The target is an ATP-cone domain-containing protein from Lactobacillaceae.

Target sequence: MDLAKSITDAKLRVIKNDGTLIEFHPDQLRAALSEFTNNPDVIKRSEVLILTQLLSYSEIKQFDLKCIVYRTLRQLRYSKVANQYYRKKLAHEL

Starting binder sequence: DEDFTPEEREADRRFGAAFEIARSLIRRKPRSFFRRLKRAFRRFEASGNSEEGFRAFVRFAREQ

Folding the sequences together gives this model.
């Protein structure tokens, strides 16, 4: 199954903090994960679980999307990657 | 699997627990509260995710 294609076809929208709606693109997720690890297994396993969870949404708040990314990385025991993601992508949103 | 010392693993567990508490508060508190939450959470981080810092953060959260 191509989860990236399924998500793209669903036209999932992200609700930014100012209420603006933007379209979610799976390449943005891969790029974001690649900022914090170059391990392809980490990226692939994380993407699969994150995109699977996103199939339940037609819209998602940006904060909730970032929390899904962070919590998935922790569930997979990639805590150092998760904590780096938090510092760069989530800390300013608290 | 990542290599943590036992001490690092406990600090990481406290960070994860504190994050879930913070996320819960964000979901049920008004935006005016977020500045105080951020400040409290950052004090915990600055302590190196210490046990003492975690207890202070939990006390803060309980008072909300």
């Amino acid at each position: 199954m191509d989860l990236a294609k399924s998500i793209t076809d669903a036209k999932l929208r992200v609700i930014k903090n100012d209420g603006t709606l933007i379209e979610f693109h799976p390449d943005q997720l891969r790029a974001a994960l690649s900022e914090f690890t170059n391990n392809p297994d980490v990226i692939k396993r994380s993407e699969v679980l994150i995109l699977t969870q996103l199939l339940s949404y037609s819209e998602i708040k940006q904060f909730d999307l970032k929390c899904i990314v962070y919590r998935t990385l922790r569930q997979l025991r990639y805590s150092k990657v998760a904590n780096q993601y938090y510092r760069k992508k989530l800390a300013h949103e608290l | 699997d990542e290599d943590f010392t036992p001490e690092e693993r406990e600090a990481d567990r406290r960070f994860g627990a504190a994050f879930e508490i913070a996320r819960s508060l964000i979901r049920r508190k008004p935006r005016s509260f977020f500045r105080r939450l951020k400040r409290a959470f950052r004090r915990f981080e600055a302590s190196g995710n210490s046990e003492e810092g975690f207890r202070a953060f939990v006390r803060f959260a309980r008072e909300q």

All structures and binding effects described here were predicted by computation, and none was measured in a laboratory.

The first step changed F to N at position 15, in the binder's first helix, where the ring had rested against the target's Y70 and Y86. Following this substitution, the target was predicted to be bound far worse than by the starting design, which stayed as the template. No reliable complex emerged. A small, polar amide is probably a poor replacement for a ring between tyrosines.

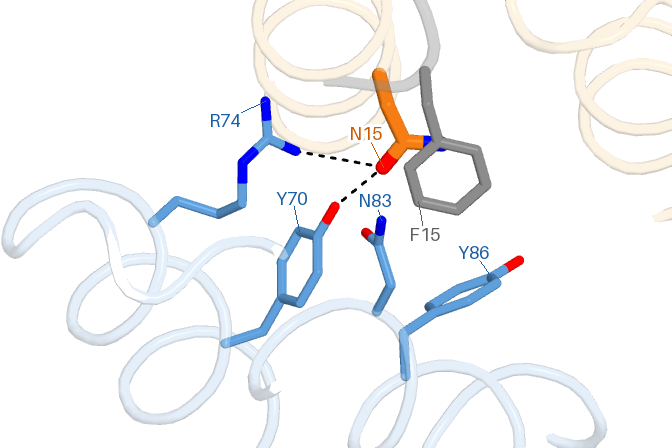
F to N at position 15 near the target's Y70, R74, N83 and Y86, with the old side chain gray, the new one orange and target residues blue. Dashes in these pictures mark polar contacts in a single prediction; the text goes by what most predictions agree on, which may be fewer bonds.

The next step paired F to N at position 19 with K to L at position 38. F19 had lain against the target's Y70, Y86 and L90, and K38, in the second helix, against its L94. The pair left the binder a far weaker predicted binder, with no trustworthy placement on the target. Losing a ring from a hydrophobic patch is a plausible cause, though the two effects could not be separated.

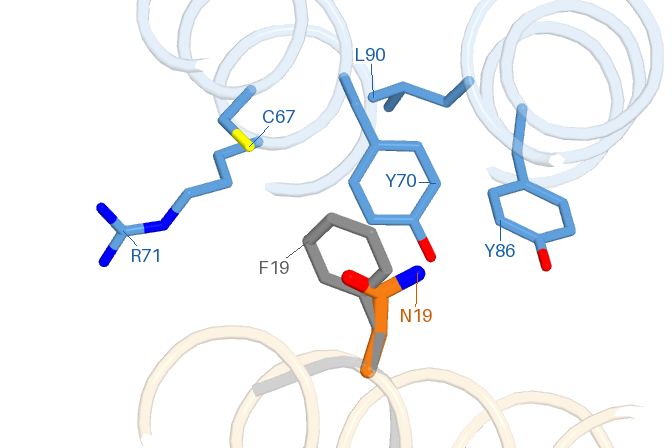
F to N at position 19, laid onto the earlier design's pose, with the target's Y70, Y86 and L90.

Then came E to P at position 2 and F to Y at position 15. E2, in the opening loop, had touched the target's Y78, S79 and K80 and hydrogen-bonded to the S79 backbone, while F15 met the target's Y70 and Y86. In the model, the binder appeared far worse at binding, and its position was uncertain. Proline may have disturbed the loop, or the added hydroxyl may have fitted badly.

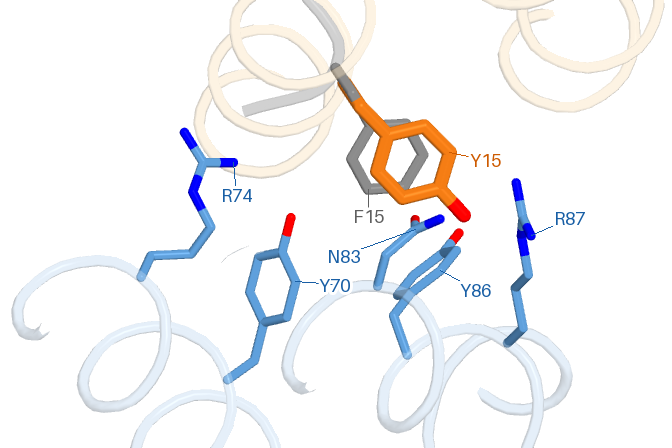
F to Y at position 15, with the target's Y70, N83 and Y86.

R to G at position 23 removed a first-helix side chain that had stretched across the target's F63, C67 and R71, bringing two positive charges close together. The predicted binding verdict was unfavorable, and no dependable arrangement was found. Any relief from repulsion was probably outweighed by lost packing and by glycine's tendency to loosen helices.

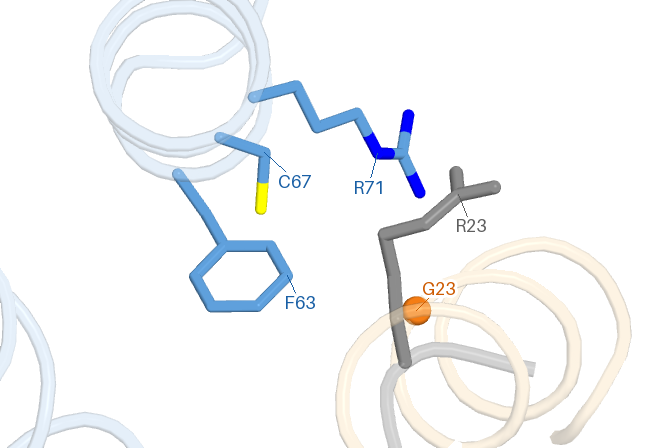
R to G at position 23, with the target's F63, C67 and R71.

R to Q at position 27 replaced a residue that had formed a salt bridge with the target's D64. Relative to the template, this hardly altered the predicted association, and it was not kept. Q27 only grazed D64, suggesting that the bridge had contributed little.

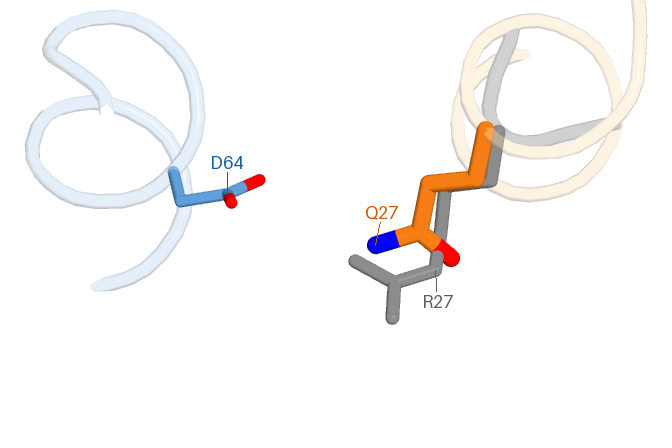
R to Q at position 27, with the target's D64.

The following step combined D to N at position 3 with R to Y at position 23. D3 had just brushed the target's K80, and R23 had covered its F63, C67 and R71. With both substitutions, the target was predicted to be bound far better, and this design became the template.

N3 still only brushed K80. Y23 kept the arginine's packing partners and added a hydrogen bond to the target's D64, although the binder's F41 and E45 lost their packing on the target's Y86. Tyrosine supplies the bulk that glycine lacked without putting a positive charge beside R71. That makes it the likelier source of the gain, but neither substitution was tested alone.

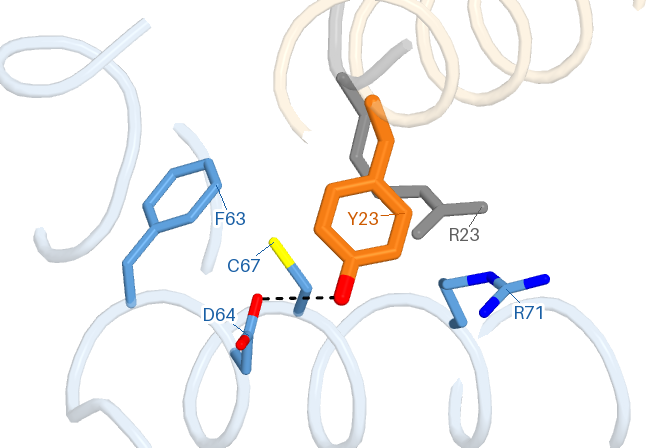
R to Y at position 23, with the target's F63, D64, C67 and R71.

Next were D to P at position 12 and R to A at position 42. D12, in the first helix, had held the target's R74 through a salt bridge and a backbone hydrogen bond, and had also bonded to S79 and N83. R42, in the second helix, had only skimmed the target's A91 and L94. The pair left a much weaker binder in the prediction, without a credible docked position. Proline cannot make aspartate's side-chain bonds and can bend a helix, though position 42 may have contributed too.

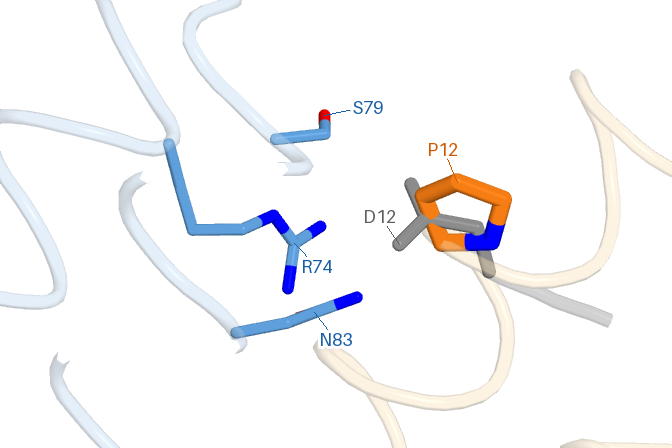
D to P at position 12, with the target's R74, S79 and N83.

D to A at position 12 then changed the same partner of the target's R74, S79 and N83 on its own. The modelled binder appeared far worse at binding. Only the backbone hydrogen bond to R74 survived. Since alanine suits helices well, the loss pointed to the carboxylate and its polar network.

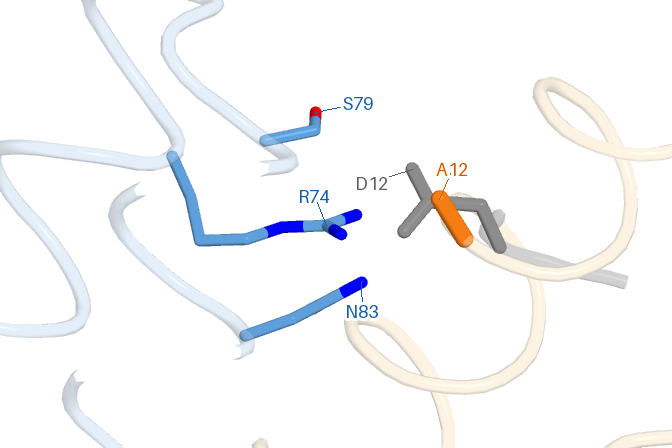
D to A at position 12, with the target's R74, S79 and N83.

F to Y at position 19 added a hydroxyl to a ring that, in this template, touched the target's Y70, R71, Y86, L90 and L94. The computed verdict was strongly unfavorable. Y19 retained only Y70 and Y86, and a new hydrogen bond from the binder's E2 to the target's S79 backbone did not compensate. The site seemed to have little tolerance for a polar group.

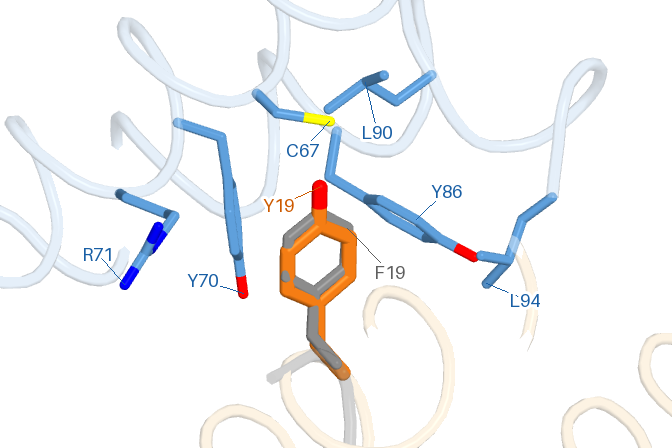
F to Y at position 19, with the target's Y70, R71, Y86, L90 and L94.

F to Y at position 4 made the same chemical change in the opening loop, where the ring leaned on the target's S79 and K80. It left the predicted association essentially unaltered and was not adopted. Y4 kept both contacts, so this more polar setting apparently had room for a hydroxyl.

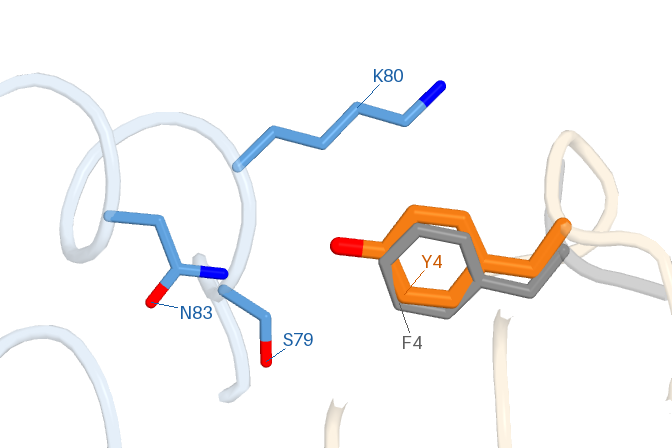
F to Y at position 4, with the target's S79, K80 and N83.

Another step joined F to L at position 19 with R to K at position 42. F19 had filled the patch around the target's Y70, Y86 and L90, while R42 had lightly touched its A91 and L94. Afterwards, the target was expected to be bound far worse than by the template.

L19 reached only Y70 and Y86, and K42 made no lasting contact. The binder's Y23 traded its bond to D64 for contacts with the target's L90, among other shifts. Taken with the earlier variants, this suggested that position 19 needs phenylalanine's shape as well as its hydrophobicity, although the leucine was not tested alone.

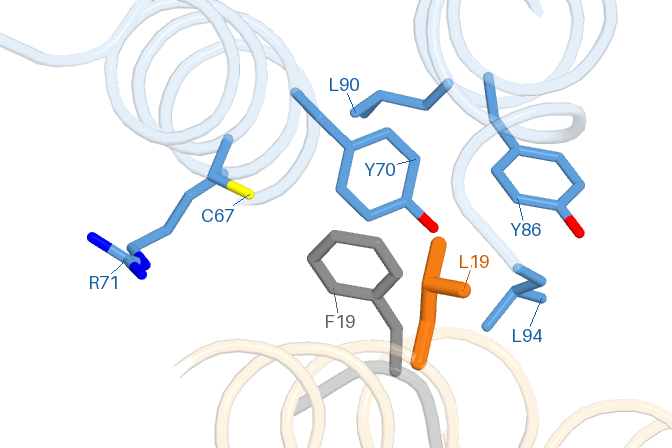
F to L at position 19, with the target's Y70, R71, Y86, L90 and L94.

I to R at position 26 replaced a first-helix residue that had sat against the target's F63 and L94. This left the binder a stronger predicted binder, and it became the template. R26 gave up L94 but still packed on F63 and hydrogen-bonded to the target's E93 backbone. The binder's E2 and K38 also gained bonds to the backbone of the target's S79 and H92, respectively. Arginine probably suited the spot because its long stem can pack while its tip reaches a carbonyl.

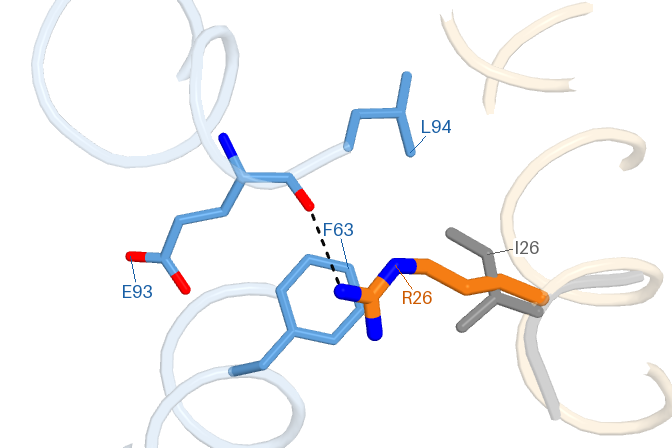
I to R at position 26, with the target's F63, E93 and L94.

E to A at position 10 altered a first-helix residue with no stable target contact. In the model, the binder appeared no better or worse, and the template stood. A10 likewise stayed clear of the target.

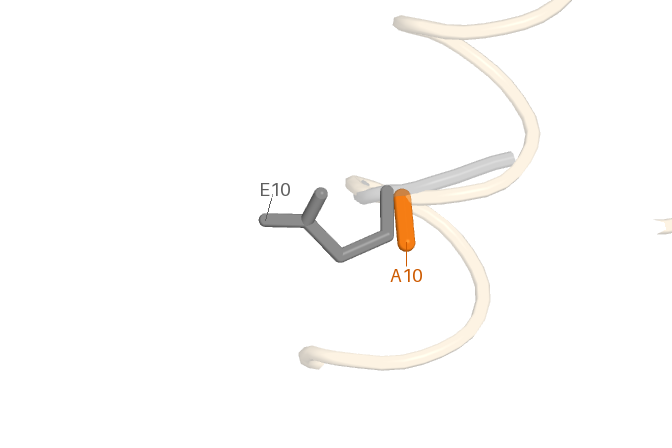
E to A at position 10, with no target residue close enough to draw.

R to E at position 13 came with R to P at position 31. R13 had grazed the target's R74, and R31, in the second helix, had no regular partner on the target. The predicted verdict was neutral, and neither was retained. E13 formed a salt bridge with the target's R77, while P31 stayed out of contact. Water may have competed too well for the new charge pair to matter.

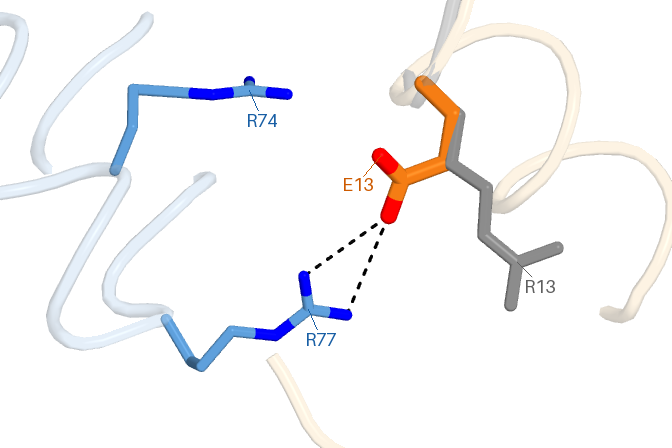
R to E at position 13, with the target's R74 and R77.

A to D at position 22 replaced a small first-helix side chain tucked against the target's L94. Relative to the template, it greatly weakened the predicted association, and no convincing complex formed. Pressing a carboxylate against leucine would probably strip away its water without offering a polar partner in return.

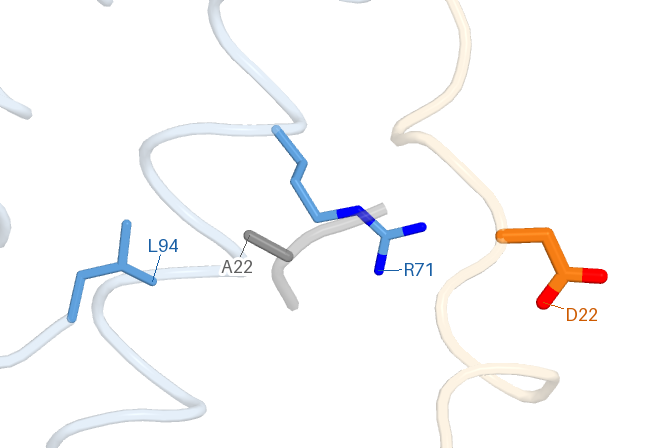
A to D at position 22, laid onto the earlier design's pose, with the target's R71 and L94.

R to Q at position 27 was then tried on the current template, where R27 no longer had a consistent target contact. The target was predicted to be bound about as well as before, and the template was unchanged. Q27 brushed the target's D64, and the binder's E20 lost its packing on the target's R71, apparently at little cost.

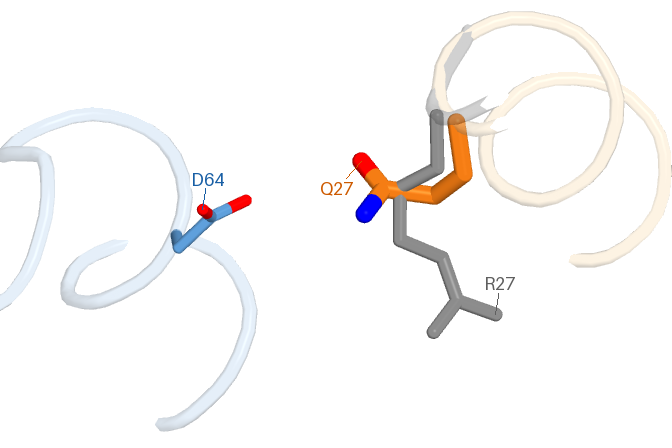
R to Q at position 27, beside the target's D64.

The next step made F to H at position 4 and R to W at position 42. F4 had rested on the target's S79 and K80, and R42 now hydrogen-bonded to its A91 backbone. Together they left a weaker binder in the prediction. Neither new residue held a contact, and the binder's E2 let go of the target's S79, although its F15 gained packing on N83. The smaller, more polar histidine may have loosened the loop where tyrosine had not, or the lost arginine bond may have mattered.

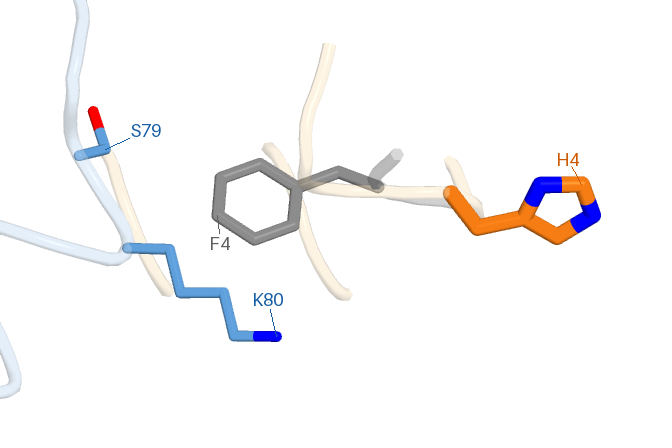
F to H at position 4, with the target's S79 and K80.

R to P at position 31, this time alone, changed a residue away from the interface. The modelled binder appeared no better or worse, so the substitution was dropped. P31 made no target contact, and the binder's E2 lost a bond to the target's K80 backbone. Proline was probably tolerated because it fell near the start of a helix.

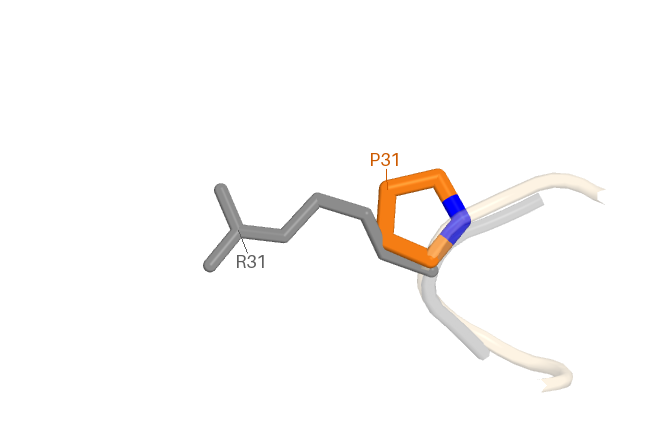
R to P at position 31, with no target residue close enough to draw.

R to Q at position 27 was also paired with N to L at position 49, in a binder loop. Neither old residue had a persistent contact with the target. The computed verdict was neutral, and the template stayed. Q27 hydrogen-bonded to the target's D64 and L49 remained out of contact, again suggesting that reaching D64 from position 27 added little.

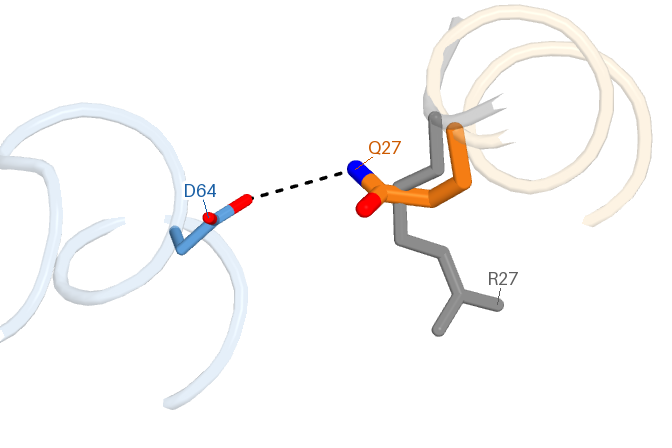
R to Q at position 27, shown with the target's D64.

The best design overall carried D to N at position 3, R to Y at position 23 and I to R at position 26. It was predicted to bind far better than the starting design, with a confidently modelled interface.

Final binder sequence: DENFTPEEREADRRFGAAFEIAYSLRRRKPRSFFRRLKRAFRRFEASGNSEEGFRAFVRFAREQ

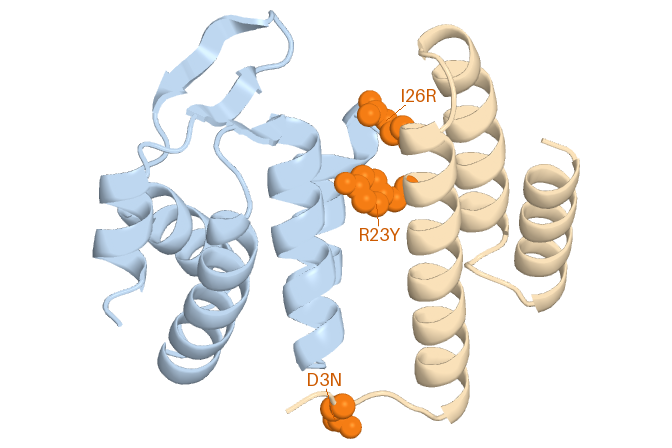
The whole final complex, with the target pale blue, the binder pale orange and the side chains that differ from the start as orange spheres.

For this target, the predictions favor a first helix with phenylalanines at positions 15 and 19, covering the target's Y70 and Y86 and, from position 19, its L90. They favor aspartate at position 12 to engage the target's R74, S79 and N83, and a small nonpolar residue at position 22 against its L94. Further along, the preferred design has tyrosine at position 23, spanning the target's F63, C67 and R71 and bonding to D64, and arginine at position 26, reaching from F63 to the E93 backbone.

Around that core, either phenylalanine or tyrosine suits position 4, and the second helix lends support against the target's Y86 and A91 to L94. Binder positions 10, 13, 27, 31 and 49 tolerated the changes tried. The predictions argue against shrinking the central rings or making them polar, removing the carboxylate at position 12, placing a charge at position 22 or stripping position 23 of its side chain.